# Substitutions in a minibinder against a universal stress protein

The target was a universal stress protein from Streptosporangiales.

Target sequence: MIIAGVDGSRAGLEACAWAAREAVLRGTPLTVMHALPRWCVDTADGRYADVAGWMRRGGLDLLAVAEDRAHRERPGLKVETVLAAGDPRTR

Starting binder sequence: MPKEVIIIFAANGPREELLEKLREIIEDFSEDVEAYIDVSNDDDDDNFVVVRIRFSPKDDDDEIDEDILALLIPFFFELFRRFRRLDD

This is the structural model for those sequences.
């Protein structure tokens, strides 16, 4: 399982490209992941639902850009995207 | 569940501080997984290094616990976010 971490930066996209090359060398699919705070992922209605929705949409957009970058690096590679919840400061 | 997990991300902060933090995190999980860190490149003009961390279970026949995986991935991404010079 190979996971590339992306955050919307150019450096993150280049790491994604590096991960695509590694995935082809190992003969495995690539997972591209972006982490948001858990409340952004879990909030579907209520007071903060509009803000959480915008955060999730932004995360999905940057994942799409990263997936495109990986495919430009290695056409035909199977790429999956994941918008994950993470909050290491409370752990 | 995976037999190994490889996490790849970019970082452009001080390399020694990055390595120290990575080792600290890996030590916290050392009872559950074995980890190998490879940091590529440290003499070019690029603004970043690529960090590759490979996690494997301590027993060759085991798989990585889903609870451990769910903790590792977001924690490493938060750390690499902290060690980048961002234009955000």
């Amino acid at each position: 399982m190979i996971i590339a971490g992306v955050d919307g930066s150019r450096a993150g996209l280049e790491a994604c490209a590096w991960a695509a090359r590694e995935a082809v060398l190992r003969g495995t699919p690539l997972t591209v992941m972006h982490a948001l705070p858990r409340w952004c992922v879990d909030t579907a209605d209520g007071r903060y639902a509009d803000v959480a929705g915008w955060m999730r949409r932004g995360g999905l957009d940057l994942l799409a850009v990263a997936e495109d970058r990986a495919h430009r690096e290695r056409p035909g590679l199977k790429v999956e995207t994941v918008l994950a919840a993470g909050d290491p400061r409370t752990r | 569940m995976p037999k190994e997990v490889i996490i790849i991300f970019a970082a452009n902060g001080p390399r020694e501080e990055l390595l120290e933090k990575l080792r600290e995190i890996i030590e916290d999980f050392s009872e559950d997984v074995e980890a190998y860190i490879d940091v590529s490149n440290d003499d070019d003009d690029d603004n970043f290094v690529v960090v590759r961390i490979r996690f494997s279970p301590k027993d060759d026949d085991d798989e990585i616990d889903e609870d451990i995986l769910a903790l590792l991935i977001p924690f490493f991404f938060e750390l690499f976010r902290r060690f980048r010079r961002l234009d955000d």

Nothing here was measured; every structure and every effect on binding is a computed prediction.

## The paired strand and the second helix

With V5I/F9L, the binder likely ranked below the starting design, which served as the first reference. Both positions lay in the binder's first strand, where Val5 had rested against target Met1 and Phe9 had only grazed target Gly5 and Ala15. The mutant could not be placed reliably on the target, so its contacts were unknown and neither substitution could be singled out. Both were dropped.

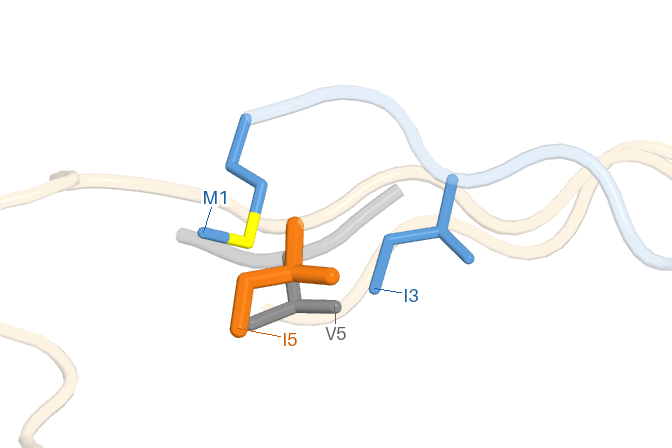
Binder substitution V5I near target Met1 and Ile3, with the old side chain in gray, the new one in orange and target residues in blue. Throughout, dashed lines are the polar contacts of just the one model drawn; a bond that most other predictions lack is treated as absent in the text.

Here F9N/S40Q/F77M/R84H lowered predicted binding, and the reference stood. Besides the light contact from its Phe9, the binder had set Ser40 of its second strand against target Trp18. From its second helix, Phe77 had covered target Gly5 and Met33, and Arg84 had formed a salt bridge with target Asp7. The mutant gave no dependable binding geometry. A mostly neutral histidine may have lost the salt bridge, and asparagine is a poor strand former, but these effects could not be separated.

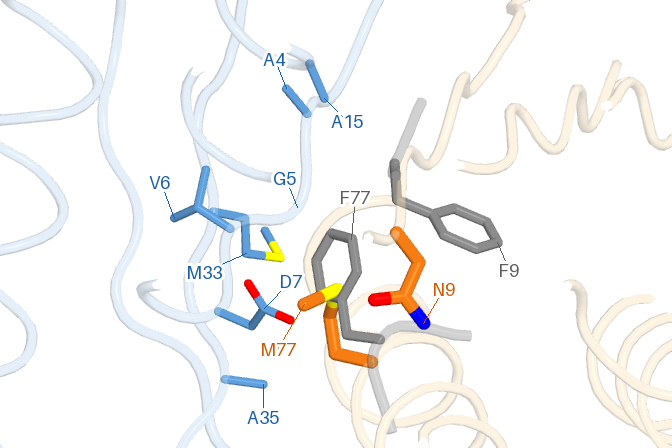
Binder substitutions F77M and F9N, with target residues including Gly5, Asp7, Ala15 and Met33.

The outcome of L69V/P74A was a predicted destabilization of the complex, and the pair was discarded. In the binder's second helix, Leu69 had brushed target Met1, while Pro74 had lain at the edge of target Ala85, Gly86 and Pro88. The mutant's position on the target was uncertain, and such faint original contacts did not explain the loss.

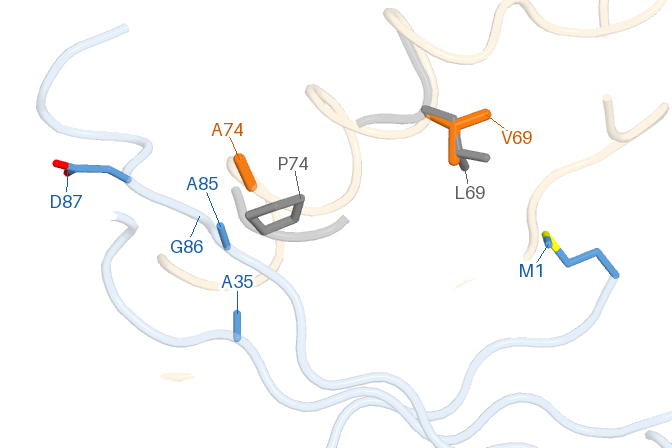
Binder substitutions P74A and L69V, overlaid on the reference pose near target Met1, Ala35, Ala85, Gly86 and Asp87.

As for P74Y, the binder ended up binding worse in the prediction, so the proline stayed. No trustworthy arrangement of the complex emerged. With both alanine and tyrosine appearing in poorer mutants, bulk alone seemed an incomplete explanation. Proline may have shaped the helix usefully beside target Gly86, although only the tyrosine was tested by itself.

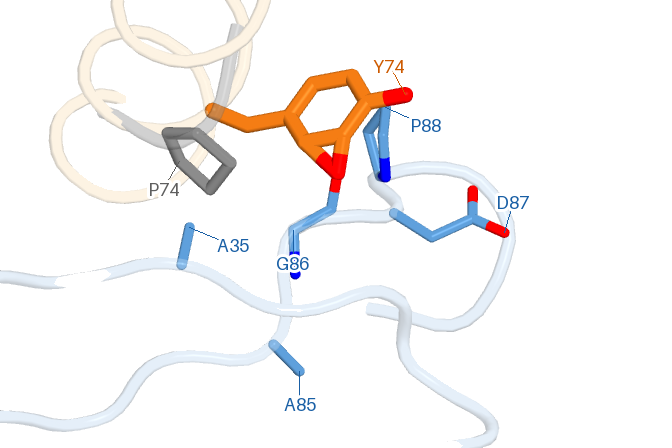
Binder substitution P74Y beside target Ala35 and the stretch from Ala85 to Pro88.

With I8L, the binder likely ranked alongside the reference, and the substitution was not kept. Binder Ile8 had paired its backbone with target Ile3 and Gly5, while its side chain met Ala19 and Glu22 of the target. Leucine preserved the pairing and the Ala19 contact but no longer reached Glu22. The preserved backbone hydrogen bonds may have been why the change in branching mattered little.

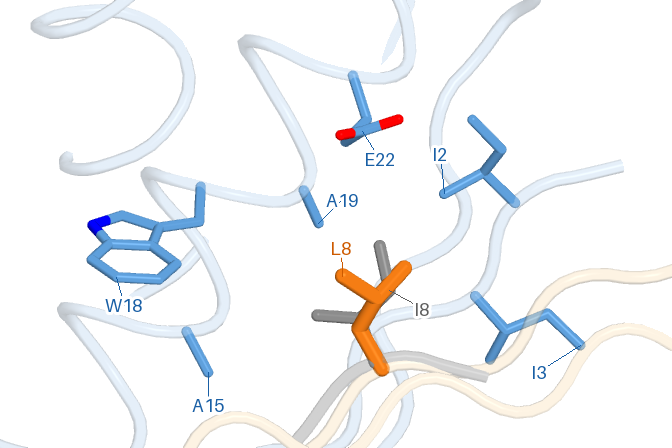
Binder substitution I8L among target Ile2, Ile3, Ala15, Trp18, Ala19 and Glu22.

Here V5A/F9N lowered predicted binding sharply and was rejected. The mutant had no reliable placement. Alanine offered less surface than binder Val5 had presented to target Met1, and asparagine put a polar group where the Phe9 ring had skimmed target Gly5 and Ala15. Every mutant lacking binder Phe9 had fared worse, which suggested a role in supporting the strand, but each had carried other substitutions too.

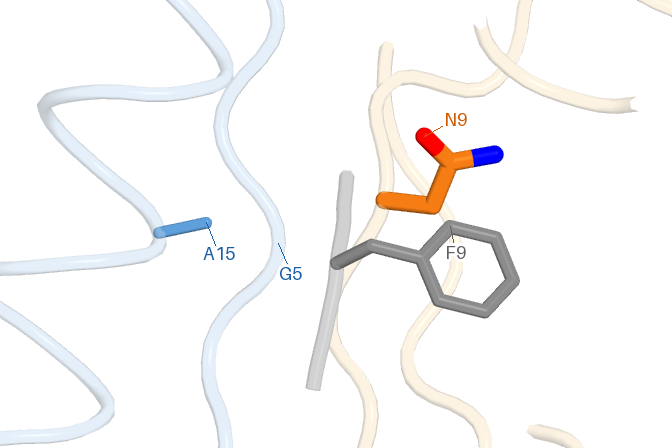
Binder substitution F9N next to target Gly5 and Ala15.

## The second helix and the acidic loop

The outcome of R81V was a predicted stabilization of the complex, and this mutant became the reference. Arg81, in the binder's second helix, had held no consistent contact with the target, whereas valine lightly touched target Ala35. A compact nonpolar group probably suited that methyl side chain better than a long charged one, though so slight a contact may not have accounted for the whole gain.

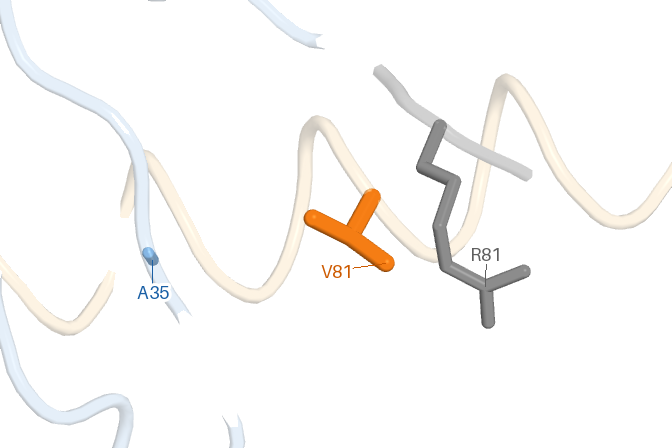
Binder substitution R81V beside target Ala35.

As for D44A, the binder was predicted to bind about as well as before, and aspartate was retained. Neither residue at this binder loop position engaged the target steadily. Elsewhere, binder Val50 came against target Ala15, without evident benefit. In this pose, the charge at position 44 appeared dispensable.

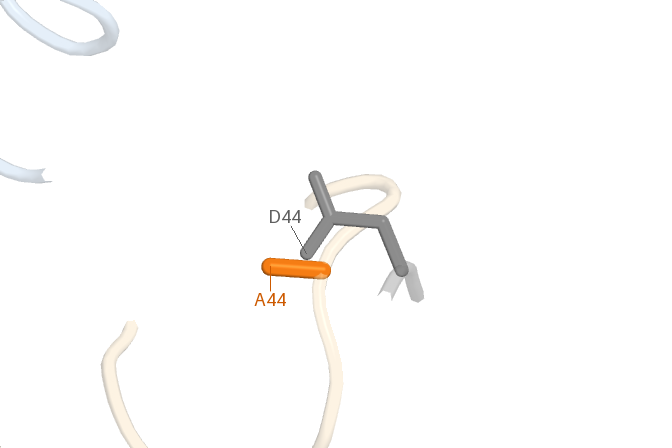
Binder substitution D44A, with no target residue near enough to be drawn.

With F77Y/E78I, the binder likely ranked far below the reference, which was left as it was. Binder Phe77 had lain across target Ile3, Ala4, Gly5 and Met33, and its helix neighbour Glu78 had leaned on target Gly86, Asp87 and Pro88. No convincing complex was obtained for the mutant. Tyrosine may have pushed a hydroxyl into a nonpolar patch, or isoleucine may have suited the target loop poorly; the pair did not distinguish these possibilities.

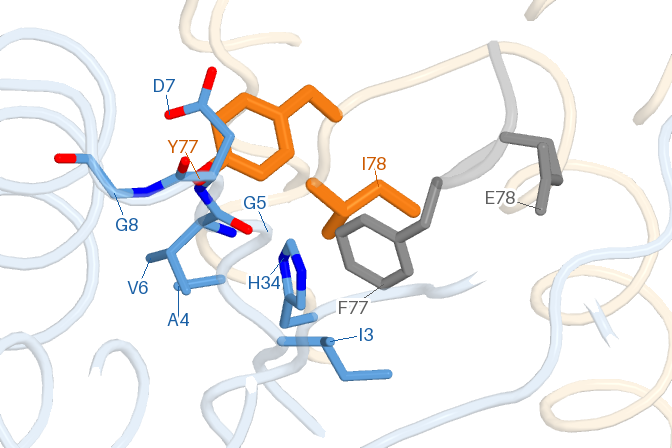
Binder substitutions F77Y and E78I, overlaid on the reference pose with target Ile3 through Gly8 and His34.

Here I26K/D42S/F77L/R85Y raised predicted binding, and all four substitutions entered the reference. In the binder's second helix, Arg85 had lacked a steady partner, but Tyr85 hydrogen-bonded to target His34 and nestled against that residue, Leu36, Pro37 and Met55. Tyrosine plausibly suited this patch by offering both a broad ring and a polar tip. Binder Leu77 kept target Met33 and exchanged the Ile3 to Gly5 stretch for Ala35 and Ala84. In the binder's loop, Ser42 made a hydrogen bond to target Glu14, which the like-charged Asp42 had not engaged. Position 26, in the binder's first helix, had no lasting target contact before or after.

The pose also shifted. Binder Ile8 traded target Glu22 for Ala15, and binder Ser40 and Val50 left target Trp18. Binder Asp43 gained a backbone hydrogen bond to target Glu14, though this brought their negative charges close. No single substitution could be credited for the gain.

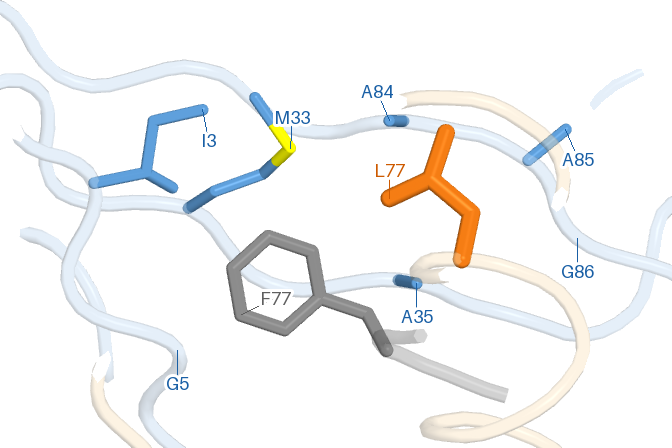
Binder substitution F77L, with target residues including Ile3, Gly5, Met33, Ala35 and Ala84.

The outcome of R84K was a complex of essentially unchanged predicted stability, so arginine remained. At this position in the binder's second helix, both side chains lay against target Asp7 and hydrogen-bonded to its backbone. Either long, positively charged donor seemed able to fill the role.

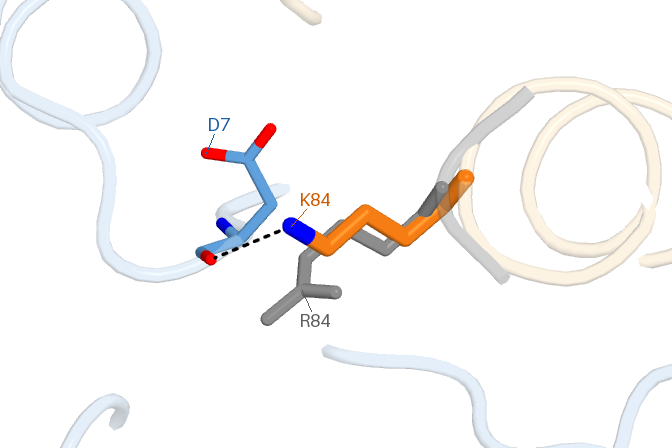
Binder substitution R84K next to target Asp7.

As for D43E/L77V, the binder ended up with better predicted binding, and the mutant became the reference. In the binder's loop, Glu43 kept both the backbone hydrogen bond to target Glu14 and the nearness of like charges. Binder Val77 held on to target Met33 and Ala84 but let go of Ala35, while binder Phe76 newly reached Met33. The smaller valine may have let the helix settle against the methionine, although its effect was not isolated from that of D43E.

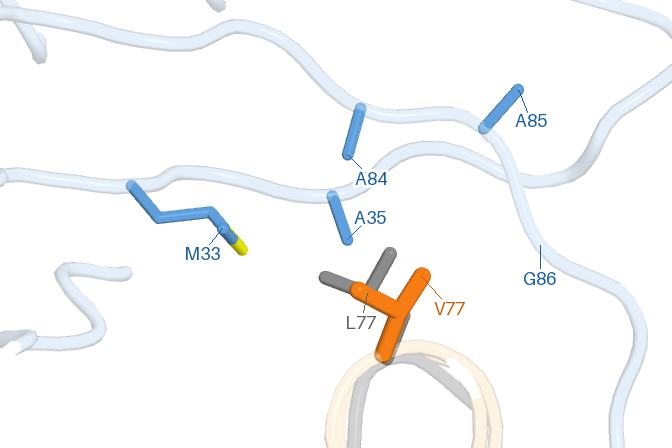
Binder substitution L77V among target Met33, Ala35, Ala84, Ala85 and Gly86.

## The first strand opposite target Ile3

With I7F, the binder likely ranked below the reference, and isoleucine was kept. Binder Ile7 had made only glancing contact with target Ile3, and phenylalanine pressed on it more fully. However, binder Asp44, whose loop had by now engaged the target, lost a backbone hydrogen bond to target Arg10. The larger ring may have gained local contact at the expense of the fit elsewhere.

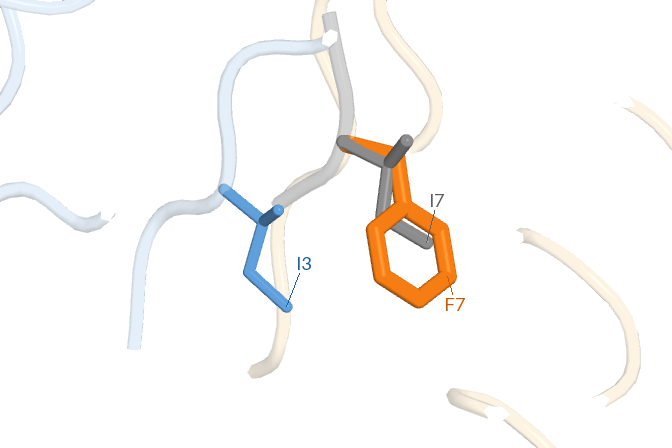
Binder substitution I7F beside target Ile3.

Here I7R/I8T/K21W/D44I lowered predicted binding greatly, and none of the substitutions was carried forward. In the reference, binder Ile7 had grazed target Ile3, and binder Ile8 had combined strand pairing with side-chain contact to target Ala15, Trp18 and Ala19. Binder Asp44 had lain against target Arg10 and Glu14 and made backbone hydrogen bonds to them, while Lys21 in the binder's first helix had no regular partner. The mutant could not be positioned with confidence. Making adjacent strand residues polar was a plausible cause, but the loop and helix substitutions could also have contributed.

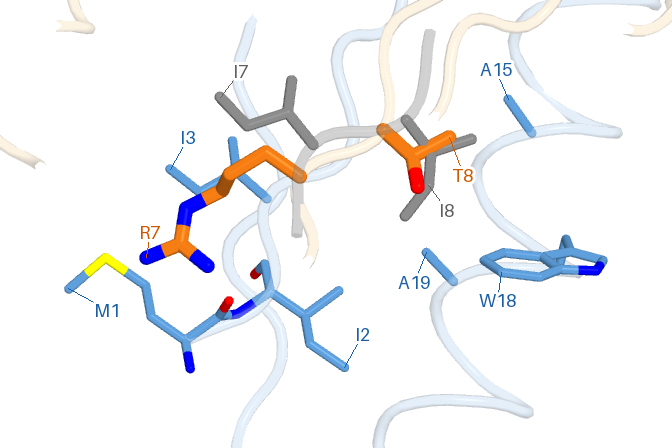
Binder substitutions I8T and I7R, overlaid on the reference pose with target Met1, Ile2, Ile3, Ala15, Trp18 and Ala19.

## Around the target's charged residues

The outcome of R82M was no appreciable change in the modelled stability of the complex, and the reference stood. Arg82, in the binder's second helix, had donated a hydrogen bond to the backbone of target Arg89; methionine merely brushed target Pro88 and Arg89. Either that bond was worth little, or removing a positive charge near the target's arginine offset its loss.

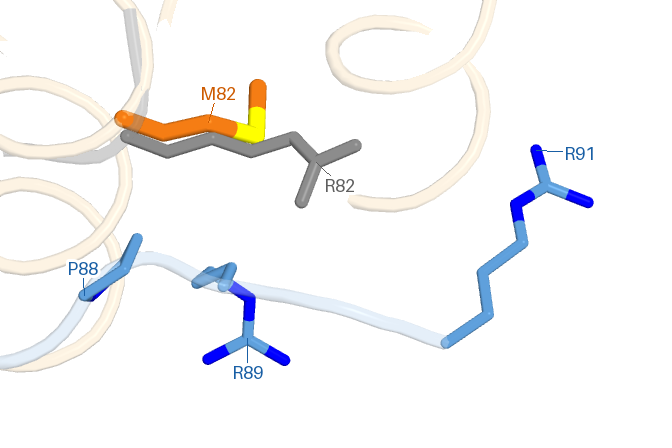
Binder substitution R82M near target Pro88, Arg89 and Arg91.

As for E43I, the binder was expected to bind about as well as before, and glutamate stayed. Isoleucine removed the binder loop's negative charge at this position near target Glu14 and preserved the backbone hydrogen bond to it. Aspartate, glutamate and isoleucine had all supported that bond, suggesting that the path of the loop mattered more here than the side chain.

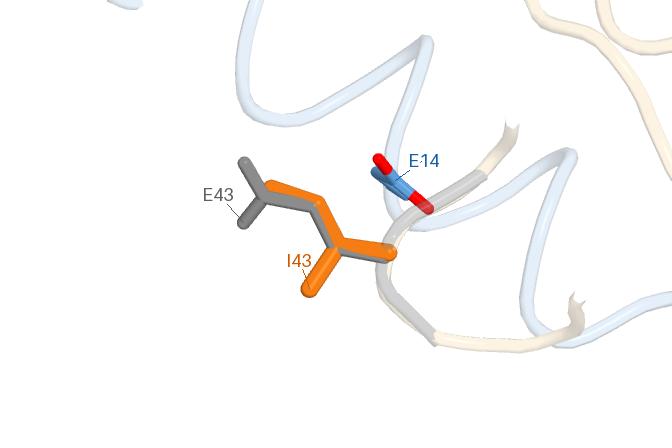
Binder substitution E43I beside target Glu14.

With V50I/E78D, the binder likely ranked above the reference, and this mutant replaced it. In the binder's third strand, Val50 had scarcely reached target Ala11, Glu14 and Ala15, whereas the longer isoleucine sat firmly against them. Binder Glu78 had formed a salt bridge with target Arg89. Asp78 instead bridged to target Arg91, hydrogen-bonded to the backbone of target Asp87 and lay against both. Binder Phe80 also gained contact with target Met33, and binder Arg82 bonded to the backbone of target Pro88. Better filling at the target helix and a better placed carboxylate were both reasonable explanations, but neither was tested alone.

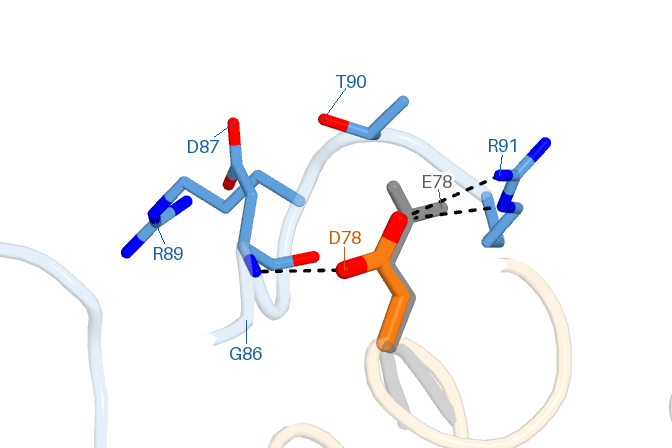
Binder substitution E78D with target Gly86, Asp87, Arg89, Thr90 and Arg91.

Here S40Y/R84W kept predicted binding steady and was not adopted. Ser40, in the binder's second strand, had no longer been contacting the target, and tyrosine reached target Trp18. Binder Trp84 gave up the arginine's hydrogen bond to the target Asp7 backbone and spread over target Gly5, Val6, Asp7, His34 and Ala35.

Elsewhere, binder Ile6 met target Glu22, and binder Arg52 left target Trp18 for a salt bridge with Glu22, close to the like charge of target Arg26. Binder Ile50 lost target Ala11, and binder Phe80 lost target Val6. The new rings seemed partly to take over surface that their neighbours had already covered, which may have cancelled any gain.

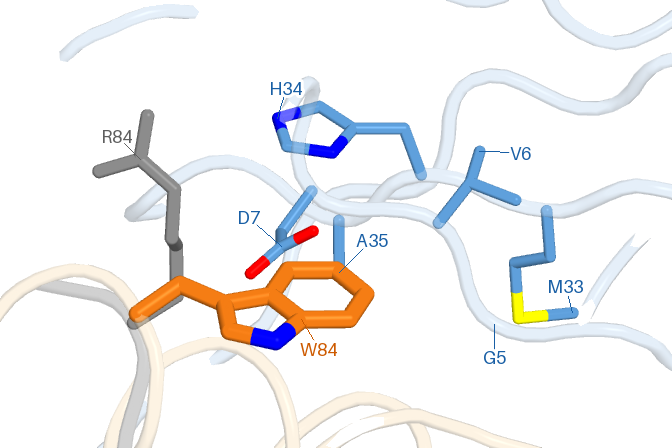
Binder substitution R84W with target Gly5, Val6, Asp7, Met33, His34 and Ala35.

## The whole interface

The best design was the reference established by V50I/E78D. Relative to the start it carried I26K/D42S/D43E/V50I/F77V/E78D/R81V/R85Y. It ranked far higher as a predicted binder, and its interface was modelled with confidence.

Final binder sequence: MPKEVIIIFAANGPREELLEKLREIKEDFSEDVEAYIDVSNSEDDDNFVIVRIRFSPKDDDDEIDEDILALLIPFFVDLFVRFRYLDD

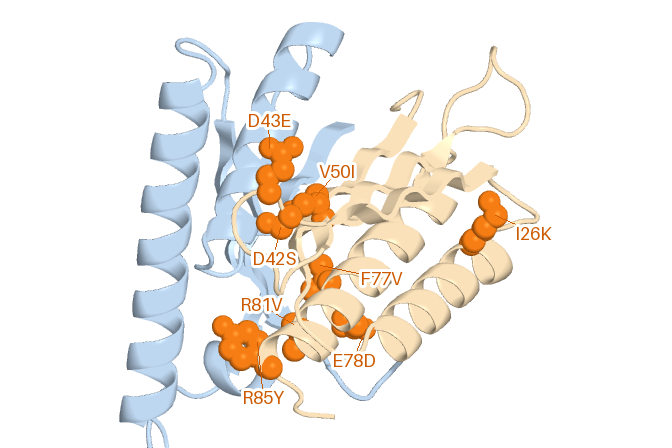
The whole final complex, with the target in pale blue, the binder in pale orange and the side chains that differ from the start as orange spheres.

## What this target wants from a binder

The predictions favored a binder strand whose Glu4, Ile6 and Ile8 paired backbone to backbone with target Met1, Ile3 and Gly5. Binder position 8 accepted either isoleucine or leucine against the target helix. Val5, Ile7 and Phe9 of the binder were best left alone, though only position 7 was changed in isolation.

Along the binder's second helix, they favored a small aliphatic residue at 77 against target Met33 and Ala84, valine over arginine at 81 near target Ala35, and tyrosine at 85 against target His34, Leu36, Pro37 and Met55. Binder Phe80 covered a broad stretch of the target but was never varied. Aspartate at binder position 78 complemented target Arg91. On the other side of the site, binder Ser42 supplied a hydrogen bond to target Glu14, and binder Ile50 filled the space by target Ala11 and Ala15. Of these preferences, only Val81 was established by a single substitution.

Binder positions 43, 82 and 84 tolerated quite different side chains with little predicted effect. The predictions argued against an aromatic ring at binder position 7 and against replacing binder Pro74. They also disfavored the combinations that put polar residues at binder positions 7 to 9, and the pairing of tyrosine at 77 with isoleucine at 78. Added bulk appeared to help where it reached unoccupied target surface, and to offer little where it displaced contacts the binder already made.